# Changes to a nanobody against methionine–tRNA ligase

The target is the tRNA-binding domain of *Enterococcus faecalis* methionine–tRNA ligase.

Target sequence: DFDKVELKVAEVIDCKKVKGADKLLQFRLDAGDENHRQILSGIAEFYPDPAALIGKKVVIVANLKPRKMRGQISQGMILSAESPEGKLQIVEAPKEMPNGAGIA

Starting nanobody, numbered sequentially: QVKLQESGGGLVQPGGSLRLSCASSVPVSSFPSIGWYRQAPGKQRELVAGIMLHNFLDYADSVKGRFTISRDDAKNTVFLQMNSLTTEDTAVYYCNAEAIARRRIYEYWGQGTQVTVSS

The predicted pose of the binder on its target:
């Protein structure tokens, strides 16, 4: 009952709060696939201006089973680092790295 | 090896309440996703309520306002408080968790607990 984790670099193309879900951000990402993917993440309280994330290179778990959250399909997980004090930041990849680049 | 064990199901009259428990053999705070699914006879298994990363709580529309998911990290247990039950809530309720460990993705299911709402 397991799959190996596939980590990829993805570029944030759009990011906004989900209507009716104050803690949920909706990310549209270019992970090097033919079409952009959507990931939902419960980190809105840490990013009050989600648009500031547009253009950033992030790291995703690309092969999670798709899941429905608040009527939307989420196709992965965005990696975050959380300090012992409860501060959270999304893990970023270098800007030069191509979208879809694999991570080991 | 992770084990999930449900309890608290039973027979209850319409309008009644039940509290389901899902005991985990490992800390429940370590799961990116843990929660409850249900399956009624002749229907597909559906999400009821879940606790996702960063304490995001998600509920099916049919149970919002009536059901509350919570967890007690010290007891490694997730709860589903079910109020104002109707016959449409009759189903087997399953605990489900998704974990990522050692570069692998795992999914765990409990064996289920029957909830029957009947006059």
């Amino acid at each position: 009952d397991f799959d190996k984790v596939e980590l990829k670099v993805a570029e944030v193309i759009d990011c906004k709060k989900v209507k009716g879900a104050d803690k949920l951000l909706q990310f549209r990402l270019d992970a090097g696939d033919e079409n952009h993917r959507q990931i939902l993440s419960g980190i809105a309280e840490f990013y009050p201006d989600p648009a500031a994330l547009i253009g950033k290179k992030v790291v995703i778990v690309a092969n999670l089973k798709p899941r429905k959250m608040r009527g939307q399909i989420s196709q992965g997980m965005i990696l975050s680092a959380e300090s012992p004090e409860g501060k959270l930041q999304i893990v970023e990849a270098p800007k030069e790295m191509p979208n879809g680049a694999g991570i080991a | 090896q992770v084990k999930l064990q449900e309890s608290g199901g039973g027979l209850v009259q319409p309008g009644g309440s039940l509290r389901l428990s899902c005991a985990s053999s490992v800390p429940v705070s370590s799961f990116p996703s843990i929660g409850w699914y249900r399956q009624a006879p002749g229907k597909q298994r559906e999400l009821v309520a879940g606790i996702m990363l960063h304490n995001f709580l998600d509920y099916a529309d049919s149970v919002k306002g009536r059901f509350t998911i919570s967890r007690d990290d010290a007891k490694n247990t997730v709860f589903l408080q079910m109020n104002s039950l109707t016959t449409e809530d009759t189903a087997v309720y399953y605990c489900n968790a998704e974990a990522i460990a050692r570069r692998r993705i795992y999914e765990y299911w409990g064996q289920g607990t029957q909830v029957t709402v009947s006059s």

The structures and binding effects described here, however plausible, are computed rather than measured.

## Round 1: L53I and D58L

In the binder's CDR2, L53 rests against target M77, and D58 grazes target K68, M69 and R70. Note on this pair: predicted binding drops sharply. No reliable bound arrangement emerges, so contacts cannot explain the loss. The starting design stays.

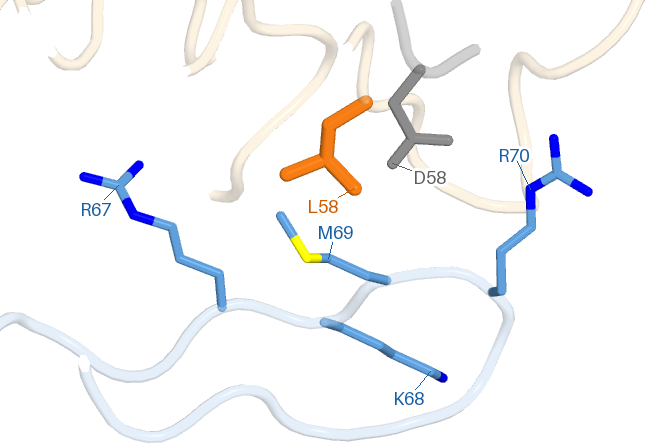
D58L near target R67, K68, M69 and R70, with the old side chain gray, the new one orange and target residues blue. The close-ups each come from a single predicted structure, whose polar contacts are dashed; the text follows the consensus of the predictions, so the two can differ.

## Round 2: M52F and R103G

Binder M52 lies against target R67. In CDR3, R103 touches target A104 and forms a backbone hydrogen bond with target V5. Note re these changes: predicted affinity improves, and both are kept.

F52 reaches target M69 as well as R67, while G103 retains only the backbone bond. An aromatic ring plausibly suits arginine's flat face and methionine's nonpolar chain, though either change could be responsible.

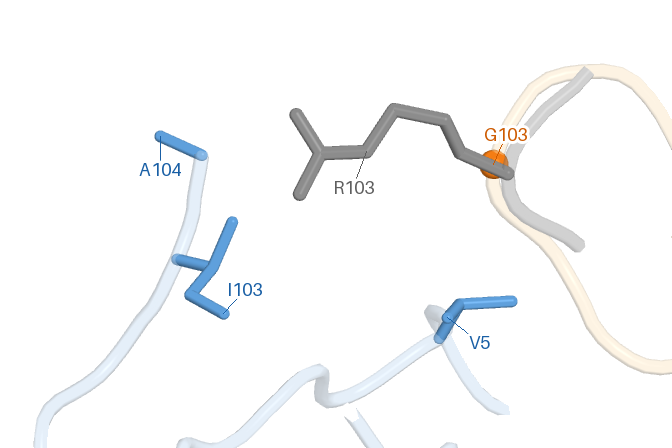
R103G near target V5, I103 and A104.

## Round 3: P32I

P32, in CDR1, only brushes target M77. Under P32I, modelled affinity goes up, and the change carries forward. I32 sits against target L64 and M77, probably covering this hydrophobic patch better than compact proline does.

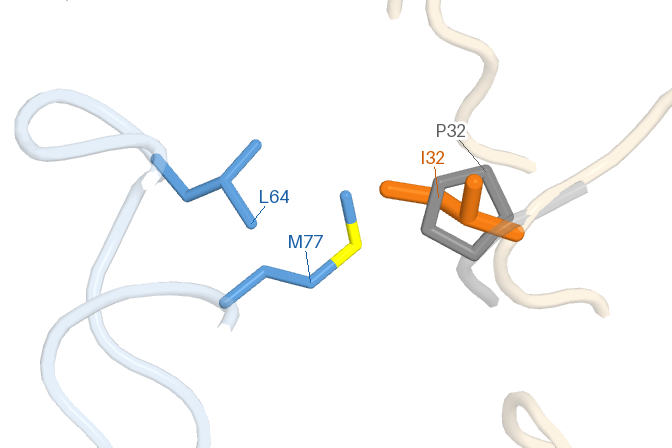
P32I beside target L64 and M77.

## Round 4: S33D and L53P

Binder S33 has marginal contact with target R67, and L53 leans on target M77. The takeaway for this pair: predicted binding improves, so both join the best design so far.

D33 forms a salt bridge with target R67, while binder E98 loses its own. P53 only skims the target, and binder E107 settles against target K65. The new charge pairing may help, as may proline's stiffening of CDR2.

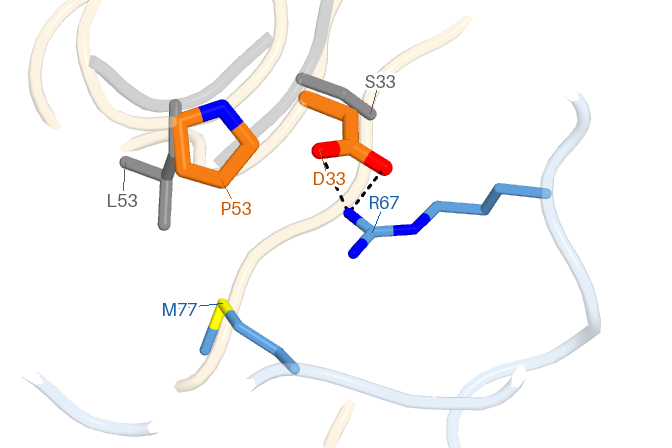
L53P and S33D with target R67 and M77.

## Round 5: R102A and Y106H

In CDR3, R102 has no lasting target contact, and Y106 touches target F2. Compared with the best design so far, the pair is predicted to preserve affinity and is not adopted. A102 stays out of contact and H106 still meets F2, which may explain the tolerance, although binder E107 fits less closely against target K65.

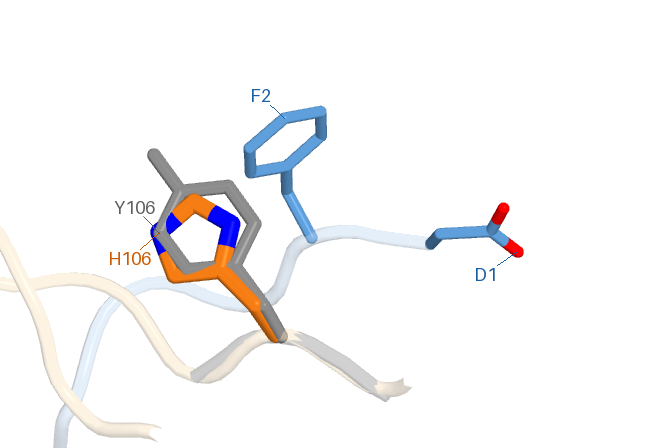
Y106H beside target D1 and F2.

## Round 6: F52E

Binder F52 lies against target R67 and M69. Note on F52E: computed binding goes down, so F52 stays.

E52 still touches M69, and both it and binder E98 form salt bridges with R67, while binder E107 loosens against target K65. The ring's broad surface seems worth more than another acid, which is costly to strip of water.

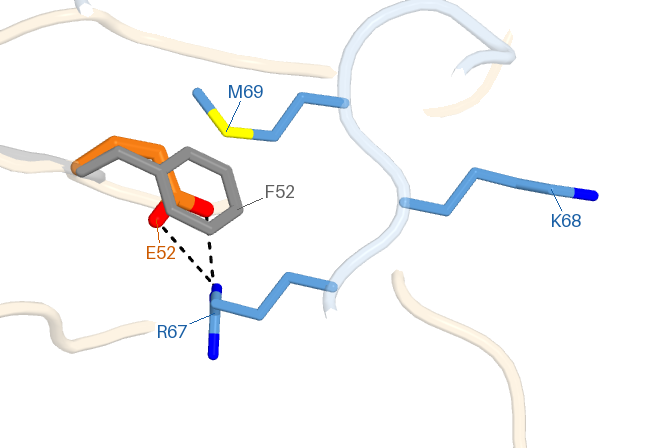
F52E with target R67, K68 and M69.

## Round 7: A99R and Y106H

Binder A99 makes no persistent contact, and Y106 rests on target F2. Note re this pair: predicted affinity is left as is, and neither is kept. R99 finds no partner, and H106 again meets F2, suggesting that either ring serves there.

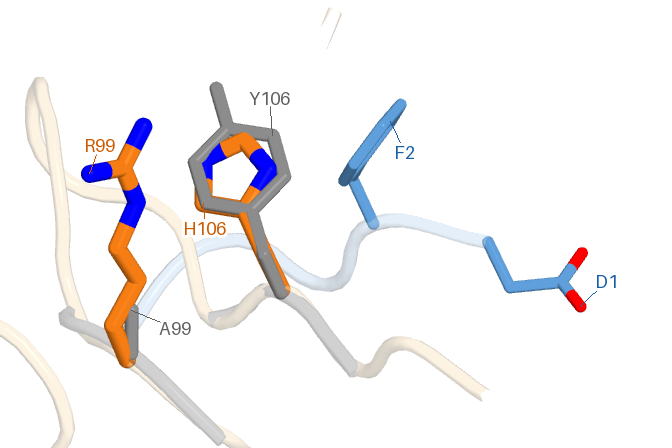
Y106H and A99R, with target D1 and F2.

## Round 8: F52D and N55Q

Binder F52 covers target R67 and M69, whereas N55 has no stable partner. Under these changes, expected affinity falls steeply, and both are dropped.

D52 hardly reaches M69, and Q55 remains unengaged. Binder D58 gains a hydrogen bond to M69's backbone but loses its salt bridge with target R70, and CDR3 loses packing against target V61 and K65. Removing the ring is the likelier cause, though it is not isolated here.

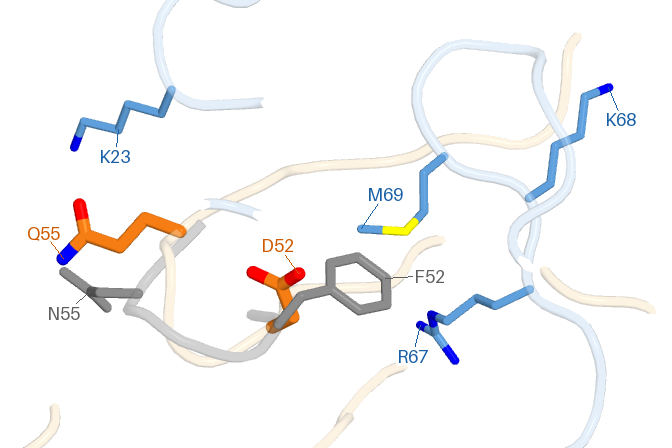
F52D and N55Q near target K23, R67, K68 and M69.

## Round 9: H54I

H54, in CDR2, sits against target G42 and I43. The takeaway for H54I: modelled binding deteriorates, so H54 stays. I54 touches target L88 instead, and binder D33 fits less closely against target R67. A branched, nonpolar side chain may be ill suited to this site near target E82.

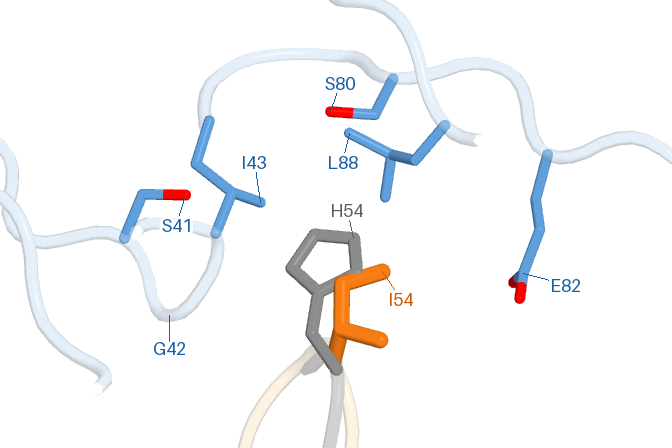
H54I among target G42, I43, E82 and L88.

## Round 10: F52R and D58Y

Binder F52 contacts target R67 and M69. D58 touches target M69 and holds target R70 through a salt bridge and a hydrogen bond to its backbone. Compared with the best design so far, the pair is predicted to reduce affinity and is discarded.

R52 reaches target M69, G76 and M77 but brings positive charge close to R67. Y58 trades R70 for R67. Repulsion and the lost R70 bonds may outweigh the new contacts.

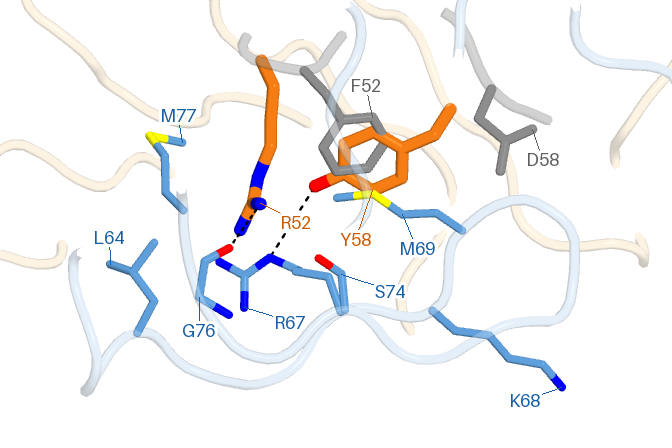
F52R and D58Y near target R67, M69, G76 and M77.

## Round 11: G103N and Y106L

Binder G103 bonds to the backbone of target V5, and Y106 touches target F2. Note on this pair: predicted binding stays put, and neither is retained. N103 keeps the bond and adds contact with target K4, while L106 loses F2. These effects may be small or may cancel.

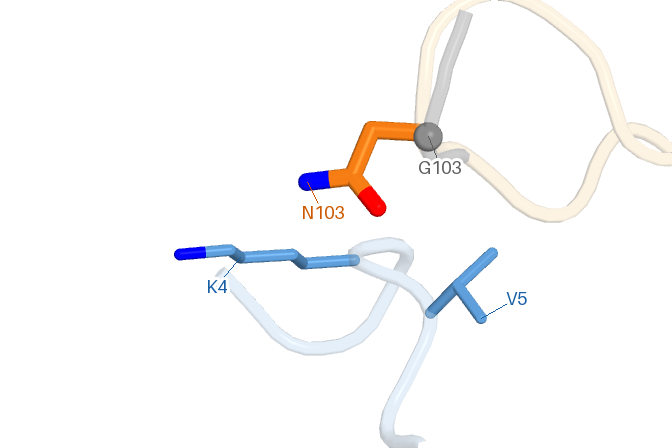
G103N beside target K4 and V5.

## Round 12: G103F and E107N

Binder G103 pairs with target V5's backbone, and E107 forms a salt bridge with target K65. Note re these changes: computed affinity weakens, so both are dropped. F103 preserves the backbone bond, but N107 disengages. The lost charge pair is the likelier explanation, although a cost from the bulky F103 remains possible.

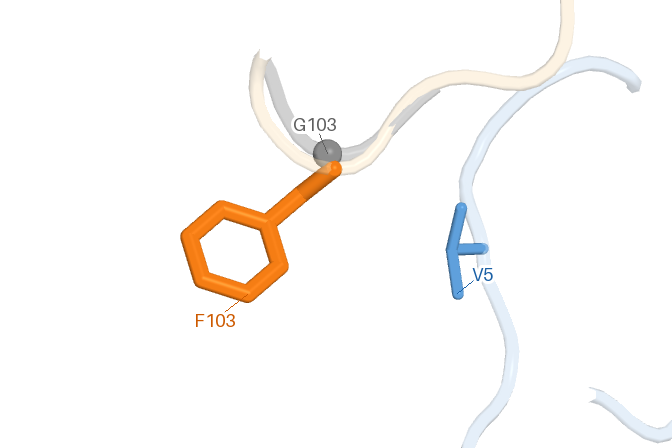
G103F beside target V5.

## Round 13: D33Y and H54K

Binder D33 forms a salt bridge with target R67, and H54 contacts target G42 and I43. Under this pair, predicted affinity holds steady, and neither carries forward.

Y33 touches R67 without the charge pairing, while binder Y37 and N96 gain hydrogen bonds to that arginine. K54 forms a salt bridge with target E82. The new polar contacts may offset those lost.

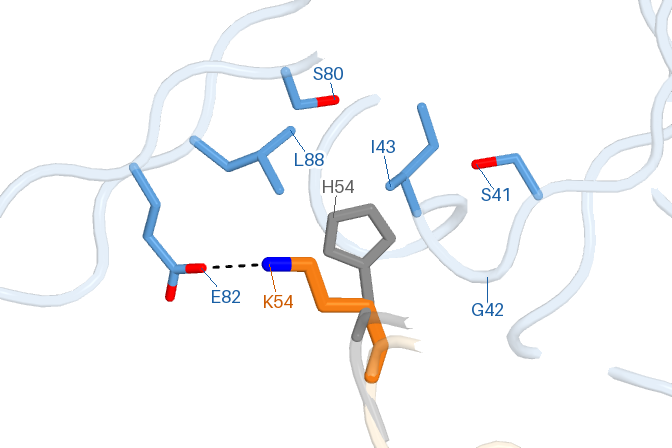
H54K among target G42, I43, E82 and L88.

## Round 14: F52Y and R104Y

Binder F52 rests on target R67 and M69, and R104 on target F2. The takeaway for this pair: modelled binding holds steady, and neither is adopted. Y52 keeps both partners, consistent with a preference for a ring. Y104 adds target D3 and K4, while binder E107 loosens against target K65, with no evident net benefit.

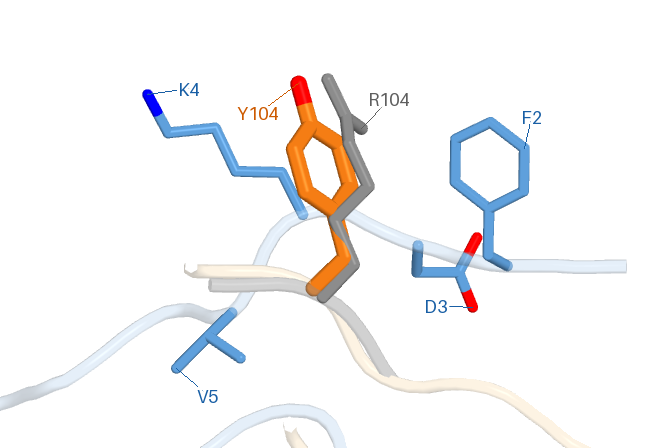
R104Y alongside target F2, D3, K4 and V5.

## Round 15: F56Y

F56, in CDR2, lies against target L24 and M69. Compared with the best design so far, F56Y is predicted to preserve affinity, and F56 stays. Y56 keeps L24 and exchanges M69 for target K23, so the ring probably buries a comparable surface.

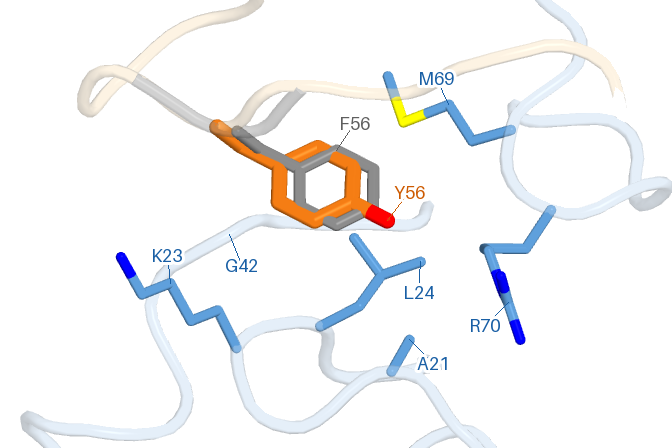
F56Y near target K23, L24 and M69.

## Round 16: F56V and I100Q

Binder F56 contacts target L24 and M69, and I100, in CDR3, contacts target V61. Note on this pair: predicted binding goes down sharply, and both are rejected.

V56 keeps the same partners with a smaller side chain, while Q100 leaves V61 and just grazes target V5. Reduced hydrophobic burial at either site could explain the fall, despite new hydrogen bonds to target K23 and K65 elsewhere.

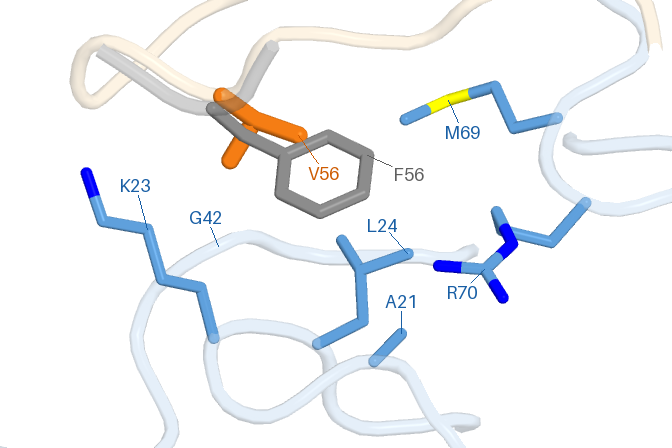
F56V near target K23, L24 and M69.

## What this target wants

The best design overall comes from round 4 and carries P32I, S33D, M52F, L53P and R103G. It is predicted to bind far better than the start, with moderate confidence in the modelled interface.

Final sequence: QVKLQESGGGLVQPGGSLRLSCASSVPVSSFIDIGWYRQAPGKQRELVAGIFPHNFLDYADSVKGRFTISRDDAKNTVFLQMNSLTTEDTAVYYCNAEAIARGRIYEYWGQGTQVTVSS

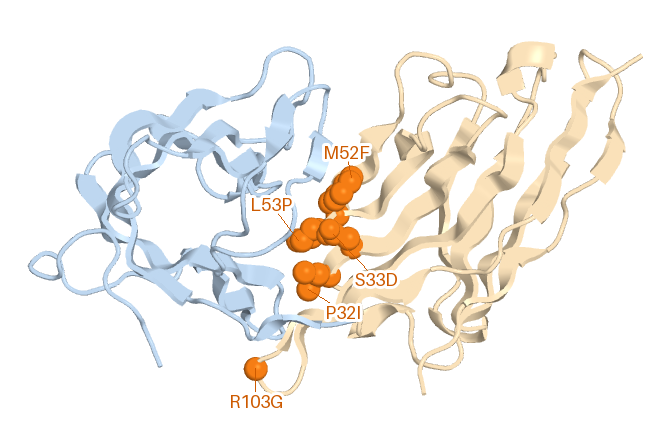
The final complex, with the target pale blue, the binder pale orange and side chains that differ from the start as orange spheres.

The predictions favor hydrophobic coverage: binder I32 against target L64 and M77, and an aromatic ring at binder 52 against target R67 and M69. Less certainly, they favor a ring at binder 56 by target L24 and a nonpolar residue at binder 100 by target V61.

Around these, binder acids D33, D58 and E107 pair with target R67, R70 and K65 respectively, though none is tested alone and D33Y is tolerated alongside H54K. CDR3 positions 103 and 105 bond backbone to backbone with target V5 and D3, and the bond at 103 survives every side chain tried. Binder positions 99, 102, 104 and 106 appear permissive.

The predictions argue against either charge at binder 52, isoleucine at 54, and combining a smaller residue at 56 with a polar one at 100. Every pair that removes the acid at binder 58 or 107 also lowers predicted affinity.